Our target is a CYTH domain-containing protein from the Microgenomates group: MYNKPNMANEIEMNFKVTNKEGLLVFLKSLGEEKTQDIKMTYLGKQGDESFYIRIEEISDENGDKKVLTAKGNFVSNDGVNQRKEVSIPITSSPEQYIEFLTLIGMELRDSKSKIRHHFHIDDLEITLDEWNVEDLGNRLEIEGLDESKVKEFASKIVQYCNPTPSK

We start from this 69-residue minibinder: GKLDKEEAKELFKDLFEFFKRFKKELEEDGDEDDEEQKEFVEELLEKFEKAAEKFFKEFEKEEKKKKKR

Predicted complex (target, then binder):
């Protein structure tokens, strides 16, 4: 109950980016860019897609860190679907975690990477992810507490991207 | 094989904490839809404990061989 980040009162909109370079020029004219290189490795339960463990390697101007995350099955609470999530910072190499996790029965799955560009503009959090997977491509998210501000900002970027269906 | 004893201790400490916290999260709401997930995490913990015991027993065997004169 307590640990539901990105609560129901946050509004988000998602987009598939069609003009990355133009979008970046526009965003940089409005705010300071913070960039992260993120590499992700997934492990799952053999024959079951509902549970996974993810190892993240995150590099930015403040240095490097690694995070281990578990995500559980969707659970209905009061008609709202949720997933349990635990994350810890880790120090050992991803290879060591992968070796041991596979030894105890986890199935190694995809590795992916992305470059994340983050902007804070007028109380909005704007994230452009450049995925290294062609099907994912370039993705943009606008997040904020005020629906009208989120929609107004979205109208300013229509020439650079297309809205995606809701998740 | 590339883990030394100190590296293994740190990795196992992190994994113990990680799985215990995740199990606690699954138990917190008492939702019956989680039951299969709880059983899987408990199975992972058991396998993890067995693997850790085996690893350190083998490490102790190697230490004893090095002490032999």
């Amino acid at each position: 109950m307590y640990n539901k980040p990105n609560m129901a009162n946050e509004i988000e909109m998602n987009f598939k980016v069609t003009n990355k370079e133009g979008l970046l020029v526009f965003l940089k004219s409005l705010g300071e860019e913070k960039t992260q290189d993120i590499k992700m490795t997934y492990l799952g339960k053999q024959g079951d897609e509902s549970f996974y463990i993810r190892i993240e390697e995150i590099s930015d101007e403040n240095g490097d860190k690694k995070v281990l995350t578990a995500k559980g099955n969707f659970v209905s609470n009061d008609g709202v679907n949720q997933r349990k999530e635990v994350s810890i910072p880790i120090t050992s190499s991803p290879e060591q975690y992968i070796e041991f996790l596979t030894l105890i029965g986890m199935e190694l799955r995809d590795s992916k990477s992305k470059i994340r560009h983050h902007f804070h503009i007028d109380d909005l959090e704007i994230t452009l992810d450049e995925w290294n997977v062609e099907d994912l491509g370039n993705r943009l998210e606008i997040e904020g507490l005020d629906e009208s501000k989120v929609k107004e900002f979205a109208s300013k970027i229509v020439q650079y991207c297309n809205p995606t269906p809701s998740k | 094989g590339k883990l030394d004893k100190e590296e293994a201790k740190e990795l196992f400490k992190d994994l113990f904490e990680f799985f215990k916290r995740f199990k606690k999260e699954l138990e917190e709401d008492g939702d019956e839809d989680d039951e299969e997930q709880k059983e899987f995490v408990e199975e992972l913990l058991e396998k993890f404990e067995k693997a850790a015991e085996k690893f350190f027993k083998e490490f102790e065997k190697e230490e004893k061989k090095k002490k032999k004169r």

The site combines a target helix bearing Q96, Y97, F100, L101, L103 and I104 with strands bearing I53, L68, A70, V86 and I88. Loops add K45, F51, G72, N73, K84 and M106. The binder meets it with two helices, and every replacement is in the binder. All structures and outcomes here are model predictions, untested by experiment.

## Mutant 1

R21->Q + F22->Y + A51->M scores level with the starting design, which stays the running best. Q21 still rests on target V86. Y22 keeps most of the old ring's packing and hydrogen-bonds to the target's G72 backbone, while M51 reaches beyond target L103 to F100 and I104. These added contacts bring no net gain.

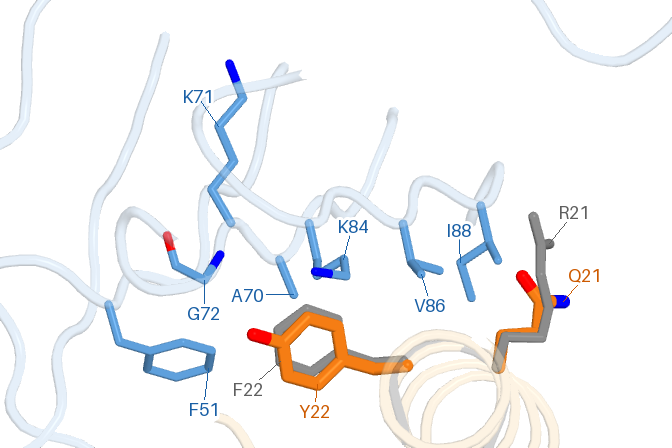
F22->Y and R21->Q near target F51, G72 and V86, with old side chains gray, new ones orange and target residues blue. Only one of the repeated predictions is pictured each time, with dashes for its possible hydrogen bonds; only those that persist from model to model count as bonds in the text.

## Mutant 2

D31->T + K47->R scores above the start and becomes the running best. T31, in the binder's loop, gives up contact with target V75. R47 lies against target I104 as the lysine did, and adds a hydrogen bond to its backbone. Arginine suits an exposed carbonyl, though either replacement could be responsible.

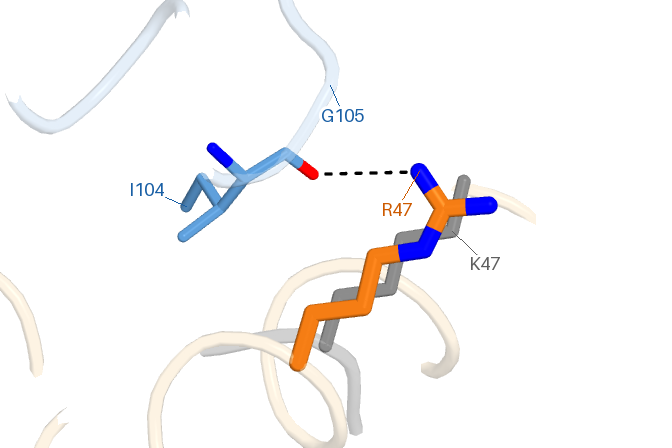
K47->R beside target I104 and G105.

## Mutant 3

E7->I + L11->F + R21->Y is less likely to bind, by the model, than the running best. I7 loses a glancing touch on target Q96, and Y21 adds target Y2 to its V86 contact. F11 keeps target S92, Y97 and F100 but loses Q96, and binder D14's hydrogen bond to Y97 disappears. A rigid ring may fit poorly here.

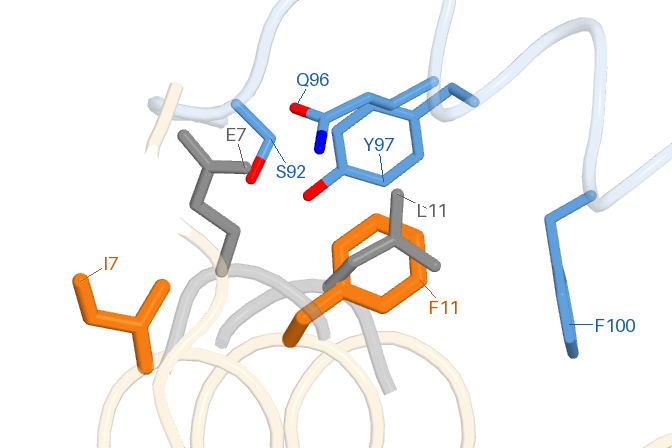
L11->F and E7->I near target S92, Q96, Y97 and F100.

## Mutant 4

D14->L + R47->Y scores far below the running best, and the model cannot place the binder with confidence. Previously, D14 hydrogen-bonded to target Y97 and R47 to the target's I104 backbone. Leucine cannot make the first bond, but we have no reliable new contacts to interpret.

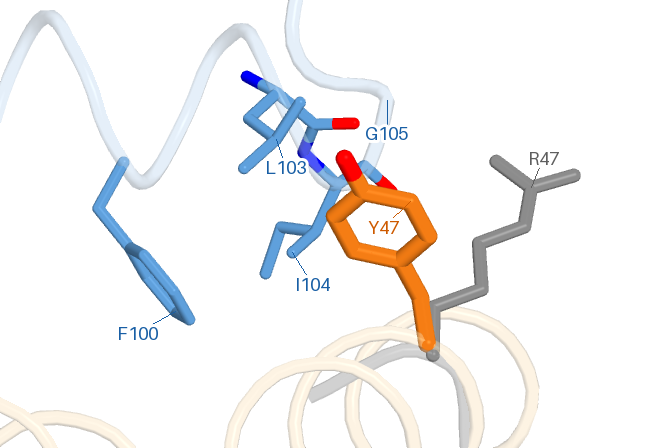
R47->Y near target L103, I104 and G105, with the mutant superimposed on the earlier pose.

## Mutant 5

With G1->H + F40->K, the design scores below the running best. Neither residue at position 1 holds onto the target. F40, in the second helix, lay against target K45, F51 and M106; K40 instead forms a salt bridge with target D48 and a hydrogen bond with S50. These polar links may not repay the lost packing.

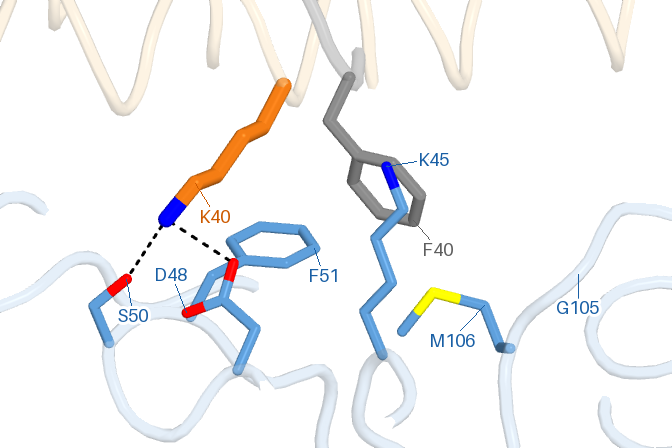
F40->K among target K45, D48, S50, F51 and M106.

## Mutant 6

D33->E + L44->I + R47->Y also scores below the running best. E33 newly grazes target N73. I44, branched closer to its backbone than leucine, loses target M106 and only brushes I104. Y47 keeps the I104 packing without the hydrogen bond. A looser hold around I104 is a plausible cause.

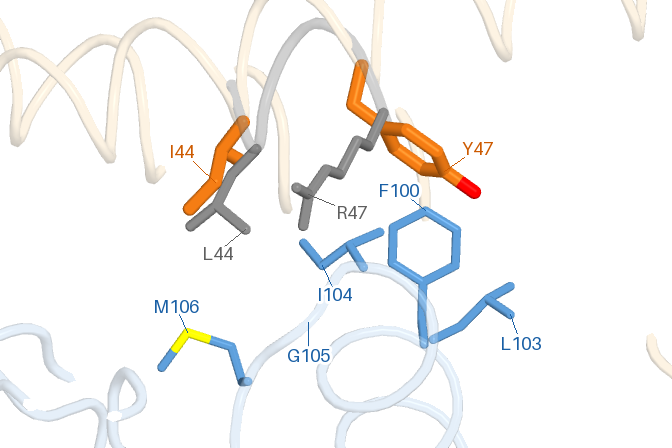
R47->Y and L44->I near target I104, G105 and M106.

## Mutant 7

By the model, E28->A + F40->I + L44->M is less likely to bind than the running best. Position 28 has no lasting contact either way. I40 retains only target K45, while M44 leaves target I104 for K45, F51 and M106. Binder R47 also loses its backbone hydrogen bond. Methionine seems to fill the ring's vacancy at the expense of I104.

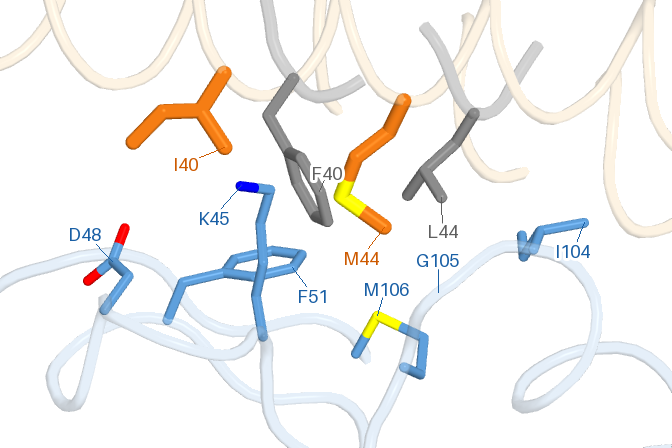
L44->M and F40->I near target K45, F51, I104 and M106.

## Mutant 8

E7->Q + D14->Y falls far below the running best. Q7 skims target Q96 just as glutamate did. Y14 lies against target I88 and gives up the hydrogen bond to Y97. Both mutants lacking D14 fare very poorly, suggesting that a small hydrogen-bond acceptor belongs here, although neither changes it alone.

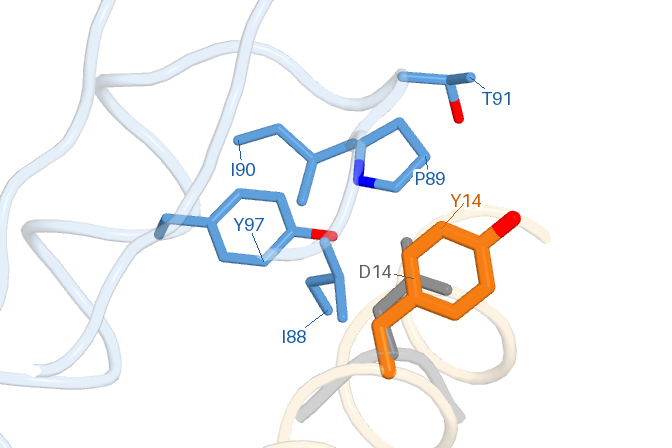
D14->Y near target I88, I90 and Y97.

## Mutant 9

D33->S + A51->L scores above the running best and takes its place. S33 only grazes target N73, and binder D29 loses its salt bridge to target K84. Where A51 touched target F100, L51 covers both F100 and L103, and binder L3 now reaches F100 too. Fuller hydrophobic cover may help, but the earlier mutant with methionine here gained nothing, so size alone is an incomplete explanation.

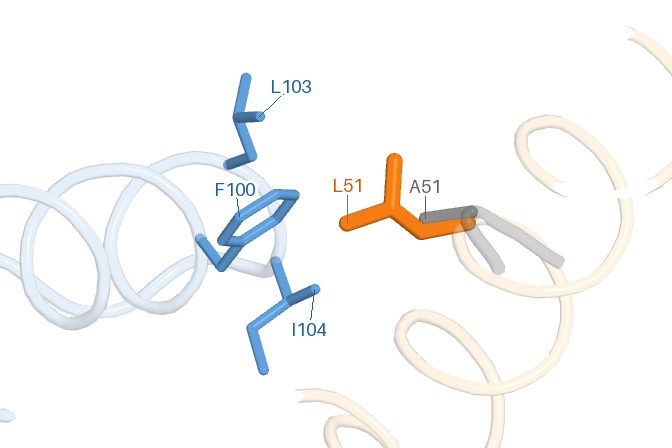
A51->L against target F100, L103 and I104.

## Mutant 10

L11->I + E25->R + F48->L is more likely to bind, by the model, and becomes the running best. I11 adds target S92 to its contacts with Q96, Y97 and F100. L48 keeps target I104 with less bulk, and binder L15 gains F100. R25 packs against target K84 and V86, which glutamate only skimmed, despite sharing K84's charge. Binder D34 gains a salt bridge to K84. Closer aliphatic packing could explain the gain, but the contributions are entangled.

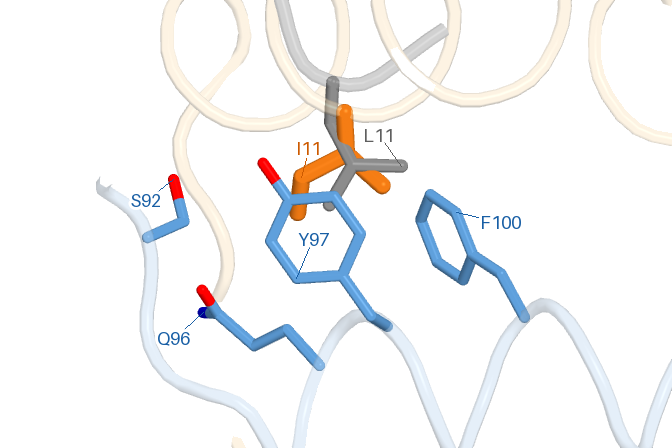
L11->I beside target S92, Q96, Y97 and F100.

## Mutant 11

F18->L + R25->E scores about the same as the running best, which stays. L18 keeps target I53, L68, T69, A70 and V86 but loses I88, which binder E17 picks up. E25 removes the like-charge pairing with target K84, while binder D34's salt bridge goes. Position 18 apparently need not be aromatic.

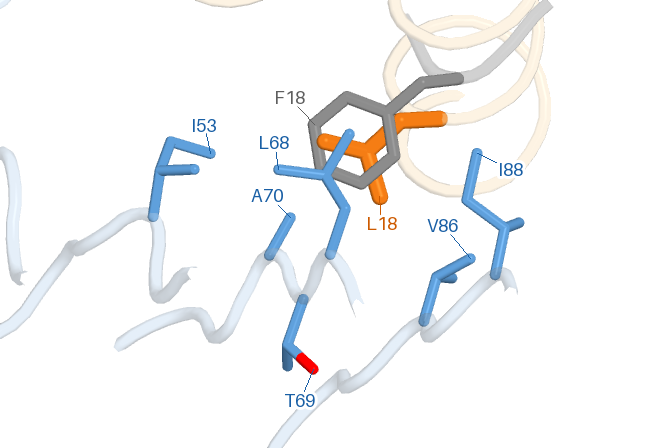
F18->L against target I53, L68, A70, V86 and I88.

## Mutant 12

F18->L + R25->E + D34->N is likewise level with the running best. This time L18 loses target I53 as well as I88, and E25 only brushes K84 and V86. Neutral N34 trades the K84 salt bridge for contact with target F74. Compared with the previous mutant, removing this charge makes little difference.

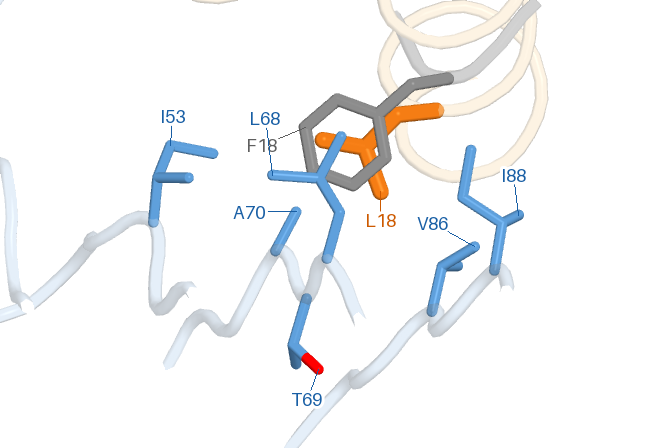
F18->L near target I53, L68, T69, A70 and V86.

## Mutant 13

F18->Y + F22->Y is far less likely to bind, by the model, and yields no trustworthy pose. Both phenylalanines lay on target A70 and V86, with F18 also reaching I53, L68 and I88. Since Y22 was tolerated earlier, suspicion falls on Y18, whose hydroxyl may be hard to bury among hydrophobic side chains. The pair could also be incompatible.

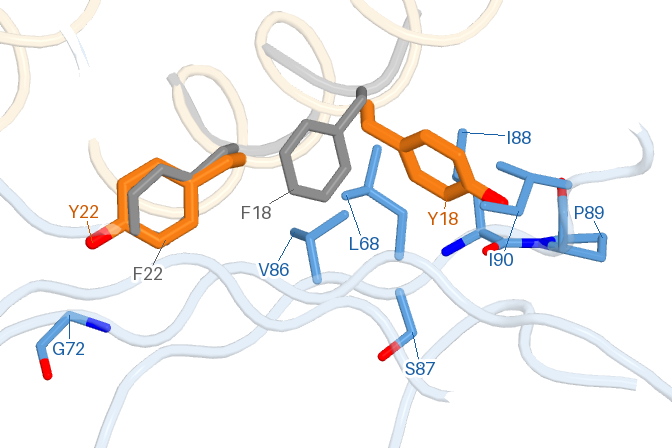
F18->Y and F22->Y near target L68, G72, V86 and I88, with the mutant superimposed on the earlier pose.

## Mutant 14

L15->I + L48->Y scores far below the running best. I15 still meets target Y97, F100 and L101, and Y48 still meets I104. Binder L51 loses target F100, while binder S33 gains a backbone hydrogen bond to target N73. These modest shifts do not explain so large a drop.

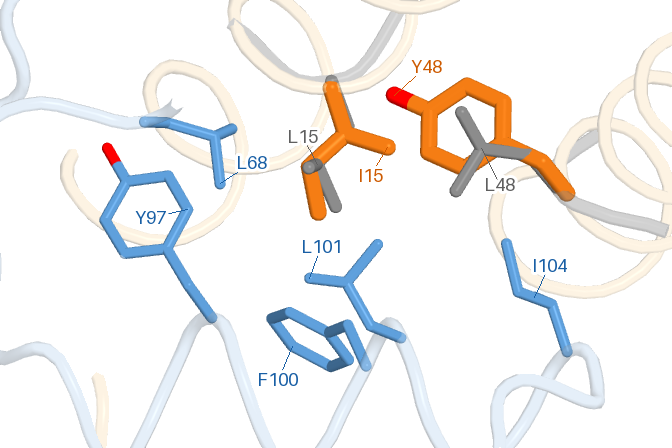
L15->I and L48->Y near target Y97, F100, L101 and I104.

## Mutant 15

R25->E + Q37->I + F40->K ties approximately with the running best, which is retained. E25 makes a backbone hydrogen bond with target K84. I37 loses glutamine's bond to the target's N73 backbone but adds packing on S50 and F51. K40 again swaps ring packing for a salt bridge to target D48. I37 may compensate by covering F51, which would explain why K40 is tolerated this time.

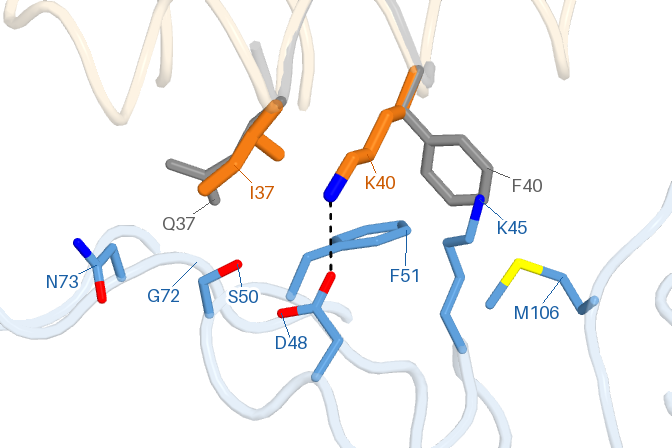
Q37->I and F40->K near target D48, S50, F51 and N73.

## Mutant 16

D34->E + Q37->Y scores no differently, in effect, from the running best. The longer E34 keeps the salt bridge to target K84 and reaches F74. Y37 leaves target G72 and N73 for F51, F74 and a hydrogen bond to D48. This edge seems to offer interchangeable partners.

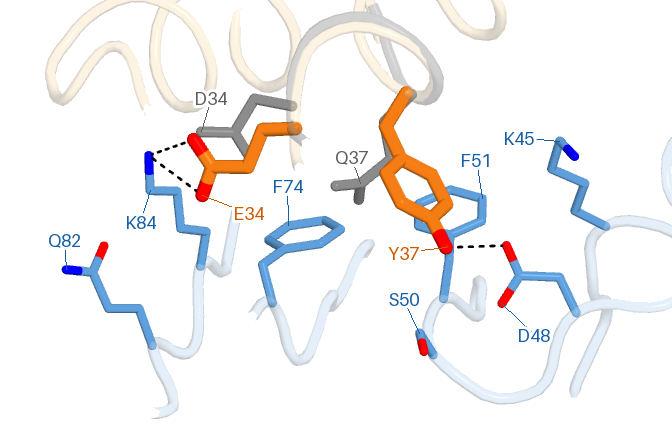
Q37->Y and D34->E near target D48, F51, F74 and K84.

## Mutant 17

R25->E + R47->E is about as likely to bind, by the model, as the running best. E25 trades its packing for a backbone hydrogen bond with target K84. E47 still lies against target I104 but loses arginine's hydrogen bond. That bond therefore looks dispensable here, which tempers our reading of mutant 2.

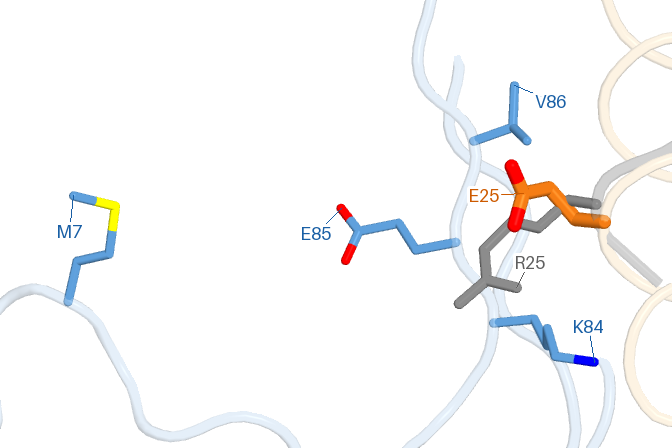
R25->E beside target K84, E85 and V86.

## Mutant 18

E28->G + L44->Q also scores level with the running best. G28 loses a backbone hydrogen bond with target K84, and Q44 only skims target I104 and M106, where leucine packed. Meanwhile, binder R21 gains target I88 and binder F22 gains K84. Weaker packing at position 44 is thus not always costly.

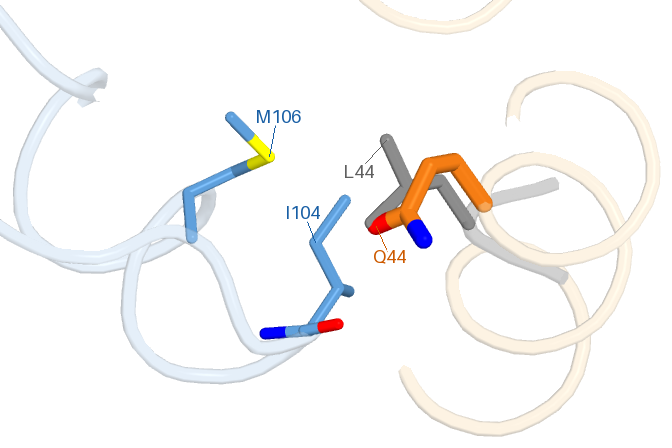
L44->Q beside target I104 and M106.

## Mutant 19

L3->A + R25->I scores about even with the running best and is not kept. A3 exchanges packing on target Q96 and F100 for a backbone hydrogen bond with Q96. I25 keeps target K84 without the like charge, but loses V86. Both positions appear forgiving.

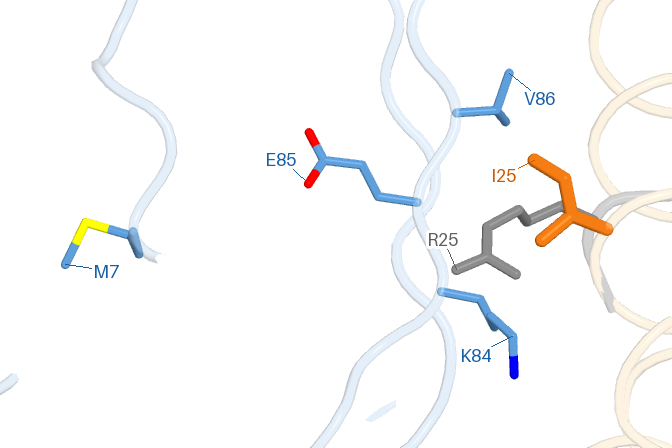
R25->I beside target K84, E85 and V86.

## The overall best

Mutant 10 is the overall best and scores far above the start, with a confidently predicted interface. It carries L11->I + E25->R + D31->T + D33->S + K47->R + F48->L + A51->L.

Its sequence is: GKLDKEEAKEIFKDLFEFFKRFKKRLEEDGTESDEEQKEFVEELLERLEKLAEKFFKEFEKEEKKKKKR

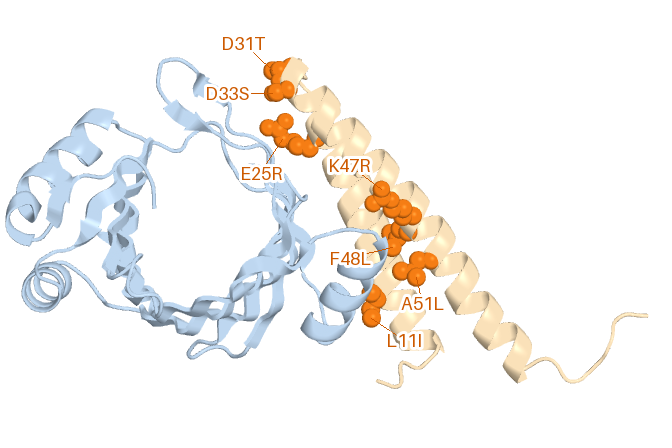
The final complex, with the target pale blue, the binder pale orange and side chains that differ from the start as orange spheres.

## What this target wants

The predictions favor hydrophobic cover over the target helix from Y97 to I104. Binder I11, L15, L48 and L51 supply aliphatic packing there, supported by F12, F19 and F55. Over the target strands, they favor phenylalanine or leucine at binder position 18, with an aromatic at 22. Between these surfaces, they favor keeping the binder's small, polar D14 bonded to target Y97.

Target F51 and M106 are well covered by binder F40 and L44, though alternatives can work when neighbors adjust. Arginine suits binder position 47 without being essential. Binder positions 3, 25, 34 and 37 accept varied chemistry, and extra polar bonds do not reliably raise predicted binding.

The predictions argue against leucine or tyrosine at binder position 14, tyrosine at 18 or 47, phenylalanine at 11, and I15 combined with Y48. Each warning comes from replacements made together, so the blame on any single residue remains an inference.